The starting design is a nanobody that lays its CDR3 loop across a helix and neighboring strands of its target, dynein light chain roadblock. CDR2 meets the target's loops, while CDR1 reaches toward its N-terminus.

Target sequence: MSSDIEETIKRIQSQKGVVGVIIMDNIGRAIRSTLDDETTNQHSLSLHQLCDKSKNTVKEMDASNDLTFLRLRTKKNEILVAPDKEYMIAVIYKAPA

Starting nanobody: DVQLVESGGGLVQPGGSLRLSCAASGRTASRYSMGWFRQAPGKEREFIGAIRASSGSPYYALSEYGRFTISRDNSKNTLYLQMNSLRPEDTAVYYCAAGVLLIIPDVAAVDYWGQGTLVTVSS

None of these binders was made or tested, so every structure and outcome is a prediction. Numbering is sequential along each chain and follows no antibody scheme.

The binder's L101, I103, I104 and P105 cover a hydrophobic patch that includes target I23, F69, L80, A82 and I89. Around it, binder R31 and D111 form salt bridges with target D4 and R11, respectively. Each design adds swaps to the parent sequence, the best so far, and they carry forward only if it improves on that parent.

What does P58T/D106E do? Binder P58 grazes target T68, and D106 hydrogen-bonds to target Y93.

Result: The design comes out ahead in the prediction and becomes the parent sequence. Both positions keep their contacts, while I104 gains target I89 and S54 adds a backbone hydrogen bond with target K85. The benefit may be indirect, and neither swap can be credited alone.

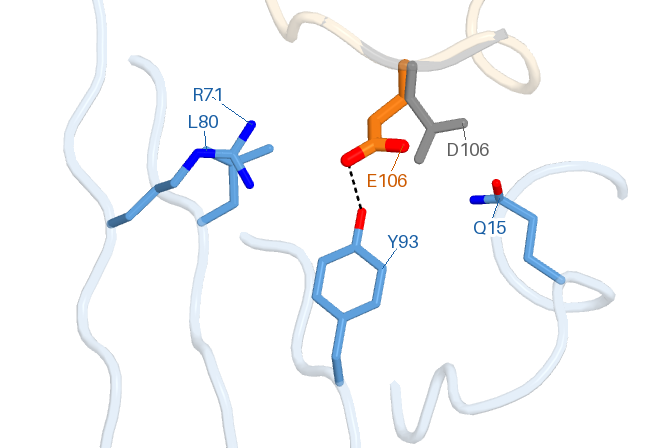
D106E, with the old side chain gray, the new one orange, and target Q15, R71, L80 and Y93 blue. In every panel, a dashed line is a polar contact in that particular model; a bond that most other predictions lack is treated as absent in the text.

How does L101F/V110I fare? L101 rests against target T8 and I23, and V110 makes a backbone hydrogen bond with target R11.

Result: It scores below the parent sequence. I110 keeps the bond, and F101 additionally reaches target I5, Y87 and I89. The contacts do not explain the drop, but touching more residues need not mean fitting better.

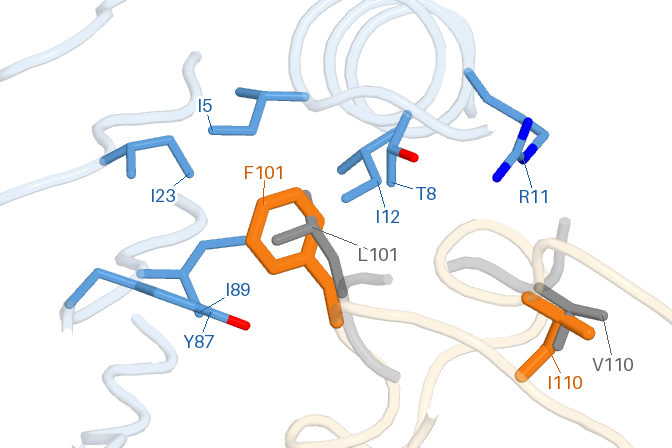
L101F/V110I among target I5, T8, R11, I23, Y87 and I89.

What about V100F/L101Q? V100 lies against target I5, and L101 against target T8 and I23.

Result: The predicted effect is strongly negative, and the binder has no reliable placement. Polar glutamine may suit the hydrophobic patch poorly, or phenylalanine may crowd it.

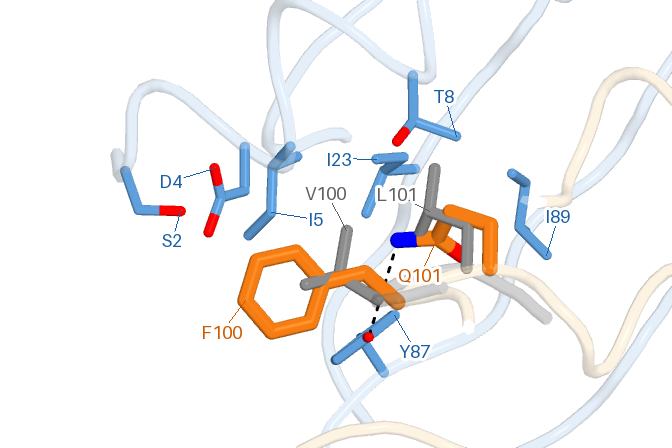
V100F/L101Q near target I5, T8, I23 and Y87.

What happens with S33P/E106D/A109V? Binder S33 has no lasting contact, E106 bonds to target Y93, and A109 brushes target T8, R11 and I12.

Result: This is a far poorer predicted binder, with no dependable docked structure. Aspartate at 106 was tolerated at the start, so suspicion falls on proline distorting CDR1 or valine crowding the target helix.

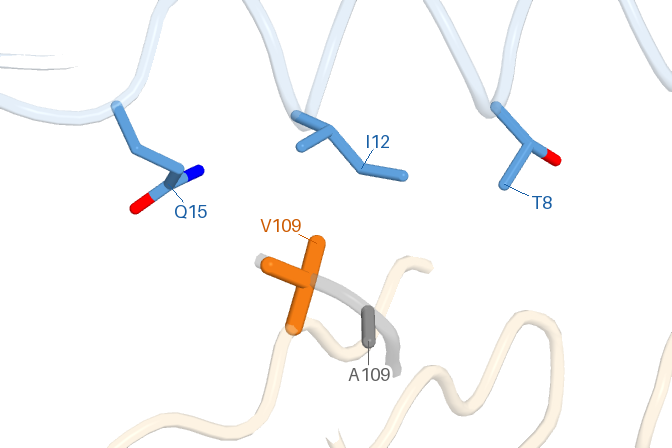
A109V beside target T8, I12 and Q15.

Where does Y32G/R52K/S54G lead? Y32 hydrogen-bonds to target D4, R52 touches target T68 and bonds to its backbone, and S54 bonds to target D84 and K85.

Result: The design scores above the parent sequence and replaces it. G32 loses its contact and P105 leaves target L80, but K52 keeps target T68, bonds to the backbone of target P83 and touches target D84. G54 and S55 both hydrogen-bond to that aspartate, suggesting that a better-seated CDR2 outweighs the losses.

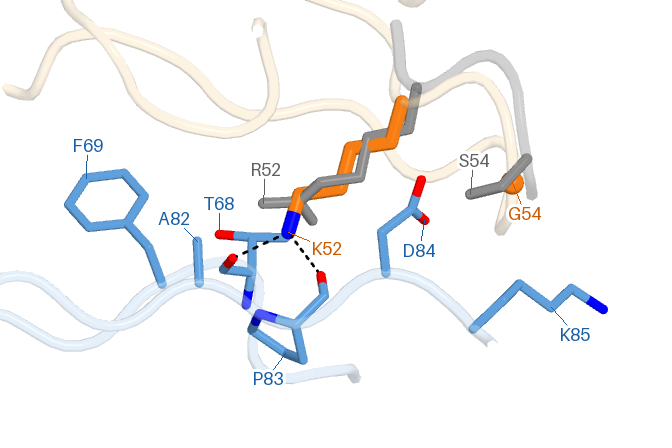
R52K/S54G with target T68, P83, D84 and K85.

What comes of G54S/I103F? G54 has a backbone bond with target D84, and I103 sits against target A82, D84 and I89.

Result: It comes out behind in the prediction. F103 keeps the same partners and S54 bonds to target D84, but binder K52 and S55 lose hold of that residue. The thinner CDR2 network may be the cost.

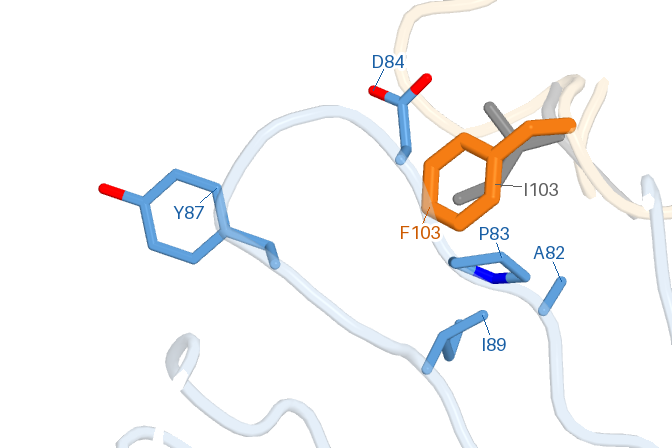
I103F against target A82, D84 and I89.

How does Y59V/A109W compare? Y59 leans on target T68 and F69, while A109 only skims the target helix.

Result: It scores far below the parent sequence, and no convincing complex emerges. As with valine earlier, a larger residue at 109 may lack room, though Y59V could contribute.

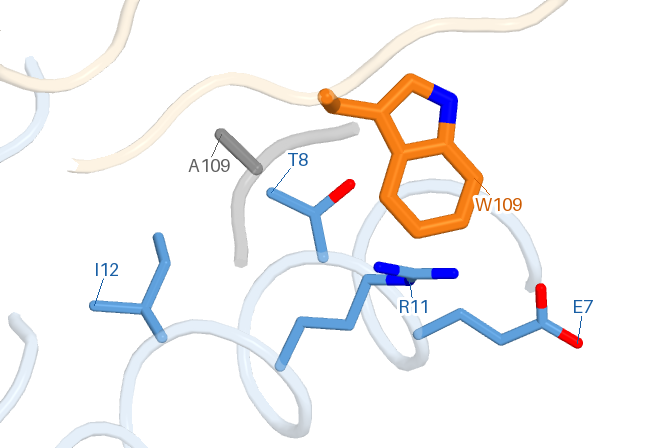
A109W beside target E7, T8, R11 and I12.

What does V100W/I103N/D111H change? In this parent, V100 has a backbone bond with target Y87, I103 touches target A82, D84 and I89, and D111 bonds to target T8 and pairs with target R11.

Result: The design falls far behind in the prediction, its position uncertain. Added bulk, lost hydrophobic packing and a missing negative charge are all plausible causes.

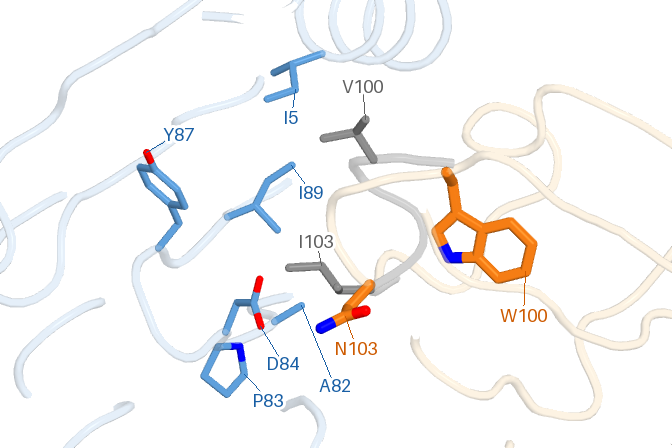
V100W/I103N near target I5, A82, D84, Y87 and I89.

And S55D/P105M? S55 hydrogen-bonds to target D84, and P105 rests on target F69.

Result: The predicted effect is large and negative. M105 still meets target F69, but D55 disengages, and binder K52 and G54 lose their contacts with target D84. Repulsion between the two aspartates is a likely reason.

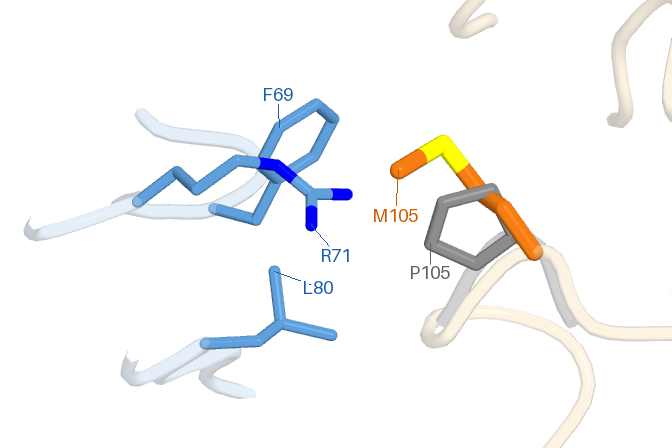
P105M with target F69, R71 and L80.

What follows from K52N/S57Y/P105Y? K52 spans target T68, P83 and D84, S57 lightly touches target D66 and T68, and P105 meets target F69.

Result: This is a much poorer predicted binder that cannot be placed with confidence. Asparagine may be too short to replace lysine, and either tyrosine could crowd the interface.

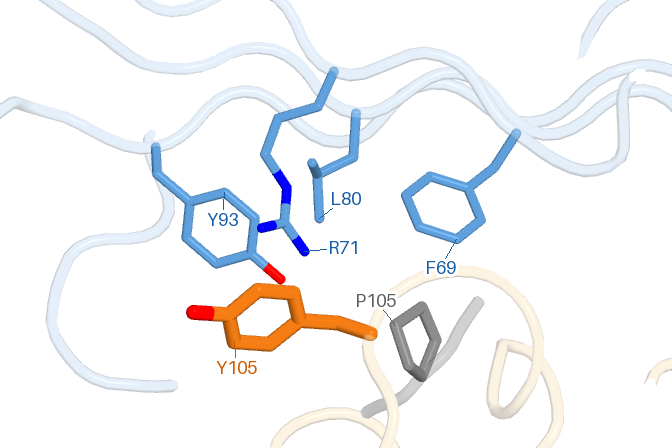
P105Y among target F69, R71, L80 and Y93.

How does K52N/E106T/A108Q turn out? K52 links the target's loops, E106 bonds to target Y93, and A108 nestles against target R11, I12 and Q15.

Result: It scores far below the parent sequence, with no trustworthy binding geometry. K52N is again a suspect, but glutamine may also overfill the space alanine occupied.

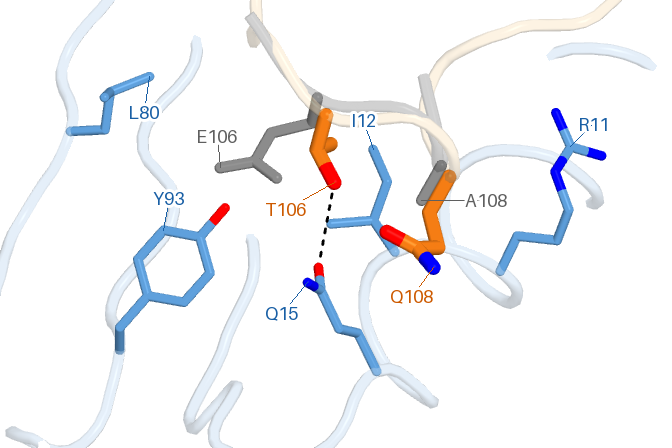
E106T/A108Q near target R11, I12, Q15 and Y93.

What is the effect of S55R/L101Q/I103V? S55 bonds to target D84, L101 touches target I5, T8 and I23, and I103 meets target A82, D84 and I89.

Result: The prediction puts it far behind and leaves its placement unresolved. Both designs containing L101Q fare badly, which hints that this position needs a hydrophobic residue, though neither isolates the swap.

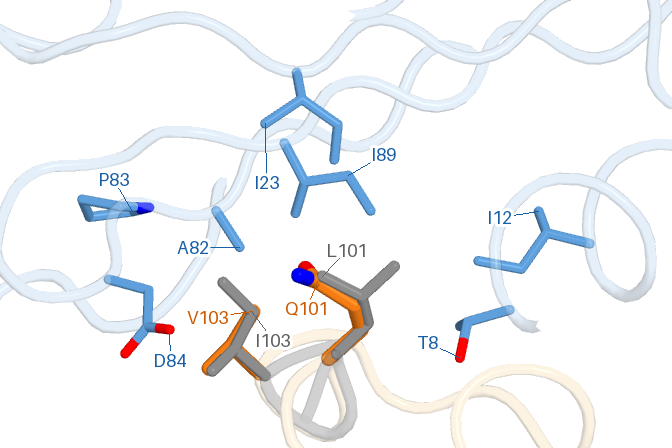
L101Q/I103V with target T8, I23, A82, D84 and I89.

What about Y59L/E106I? Y59 lies against target T68 and F69, and E106 hydrogen-bonds to target Y93.

Result: The predicted effect is positive, making this the new parent sequence. L59 keeps both partners, while I106 trades the hydrogen bond for contact with target I12. L101 gains target I89, and I104 gains target A82 and V91. A more continuous hydrophobic surface may explain the gain, though the two swaps share the credit.

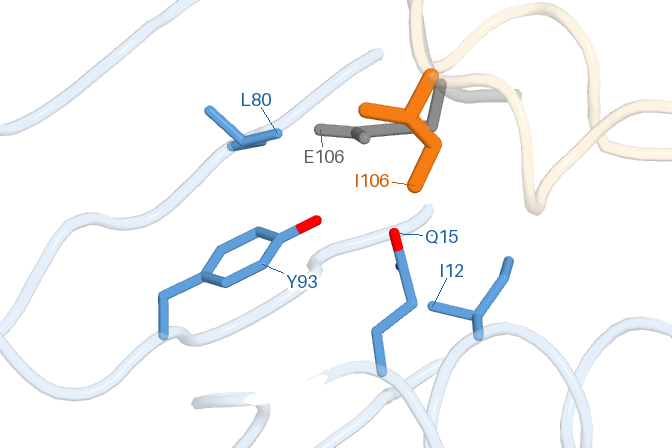
E106I among target I12, Q15, L80 and Y93.

How does T28I/G54H do? Binder T28 has no persistent contact, and G54 makes its backbone bond with target D84.

Result: It scores about level with the parent sequence, which stays. I28 remains unengaged, while H54 keeps the bond and touches target D84, K85 and Y87. Position 54 apparently has room for a side chain, with no clear benefit here.

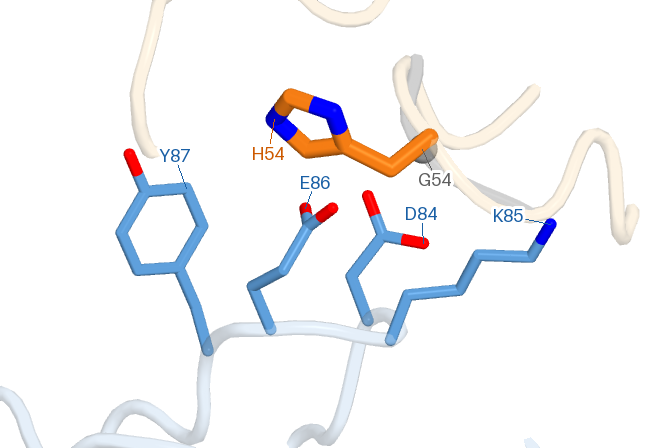
G54H beside target D84, K85, E86 and Y87.

What happens with G54W/I104M/D111T? G54 bonds to target D84, I104 covers target L80, A82, I89 and V91, and D111 engages target T8 and R11.

Result: This is a poorer predicted binder. W54 keeps the backbone bond, and M104 exchanges target A82 for F69. T111 still bonds to target T8 but loses the salt bridge to target R11, a plausible source of the decline.

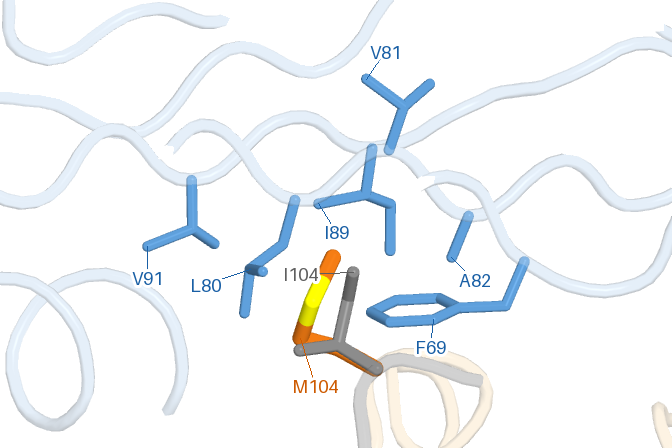
I104M against target F69, L80, A82, I89 and V91.

Where does G54S/I103L land? G54 bonds to target D84, and I103 contacts target A82, D84 and I89.

Result: It comes out behind in the prediction. L103 retains only target D84, suggesting that shape matters as well as hydrophobicity. Binder K52 and S55 also lose that aspartate, as in the earlier G54S design, so serine may share the blame.

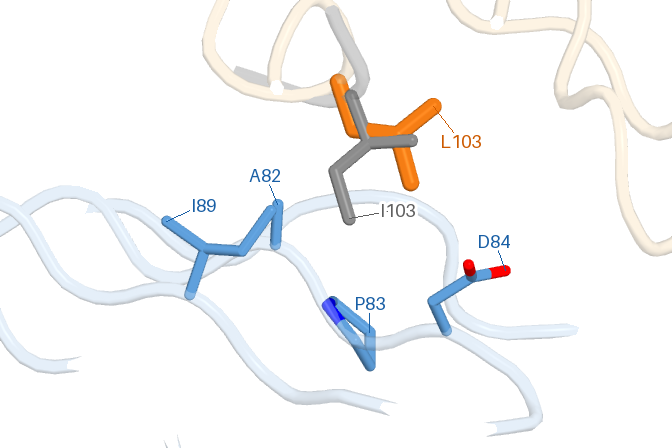
I103L with target A82, P83, D84 and I89.

What does G54N/L59V bring? G54 bonds to target D84, and L59 rests on target T68 and F69.

Result: The predicted effect is negative. N54 adds hydrogen bonds with target D84 and K85, and V59 keeps both partners, so the contacts offer no clear explanation.

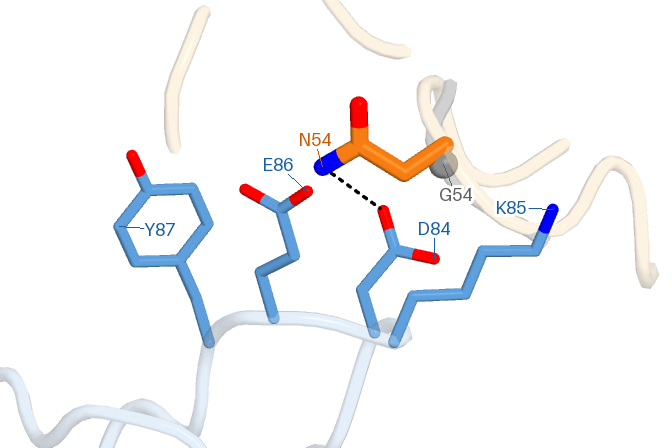
G54N near target D84, K85, E86 and Y87.

How does K52G/L59Y play out? K52 bonds to the target backbone at T68 and P83, and L59 touches target T68 and F69.

Result: It scores far below the parent sequence. G52 makes no stable contact, Y59 keeps only target T68, and G54 and S55 lose their backbone bonds with target D84. Earlier parents tolerated tyrosine at 59, so removing lysine is probably the larger problem.

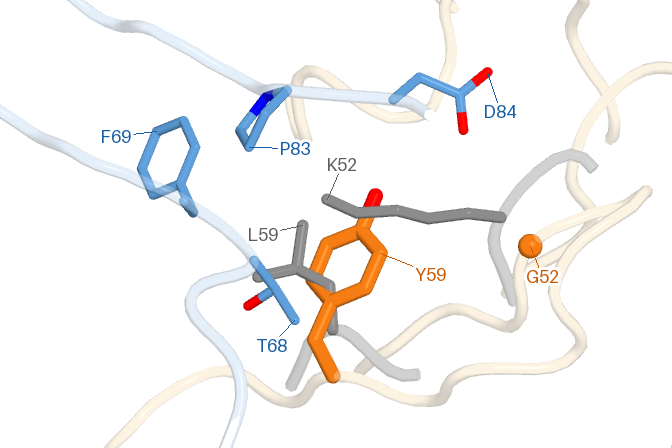
K52G/L59Y with target T68, F69, P83 and D84.

The best design overall is the one that introduced Y59L/E106I. It carries Y32G/R52K/S54G/P58T/Y59L/D106I relative to the start and is a far better predicted binder, with a confidently modelled interface.

Final sequence: DVQLVESGGGLVQPGGSLRLSCAASGRTASRGSMGWFRQAPGKEREFIGAIKAGSGSTLYALSEYGRFTISRDNSKNTLYLQMNSLRPEDTAVYYCAAGVLLIIPIVAAVDYWGQGTLVTVSS

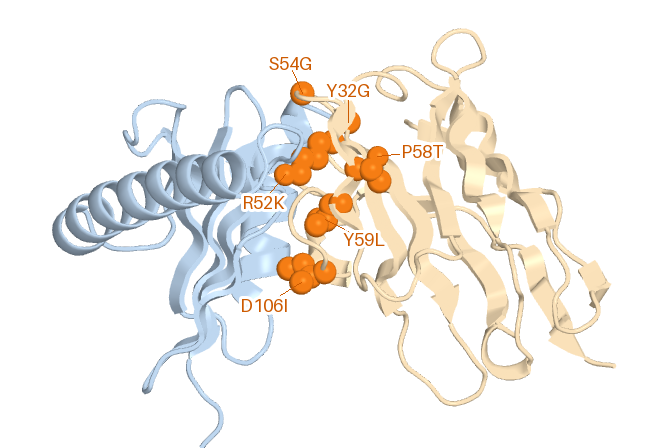
The final complex, with the target pale blue, the binder pale orange, and side chains that differ from the start as orange spheres.

The predictions favor a hydrophobic CDR3 shaped to the target's helix and strands: V100, L101, I103, I104, P105 and I106. Beside the helix, they favor small residues at binder positions 108 and 109, and an aspartate at 111 to pair with target R11. In CDR2, they favor K52 reaching the target backbone, G54 and S55 hydrogen-bonding to target D84, and L59 against target T68 and F69.

Because the swaps came in groups, these preferences are inferences. They argue against polar residues at binder positions 101 and 103, a negative charge at 55, a short side chain at 52, and extra bulk at 100, 108 or 109. Additional contacts alone do not make a better predicted binder.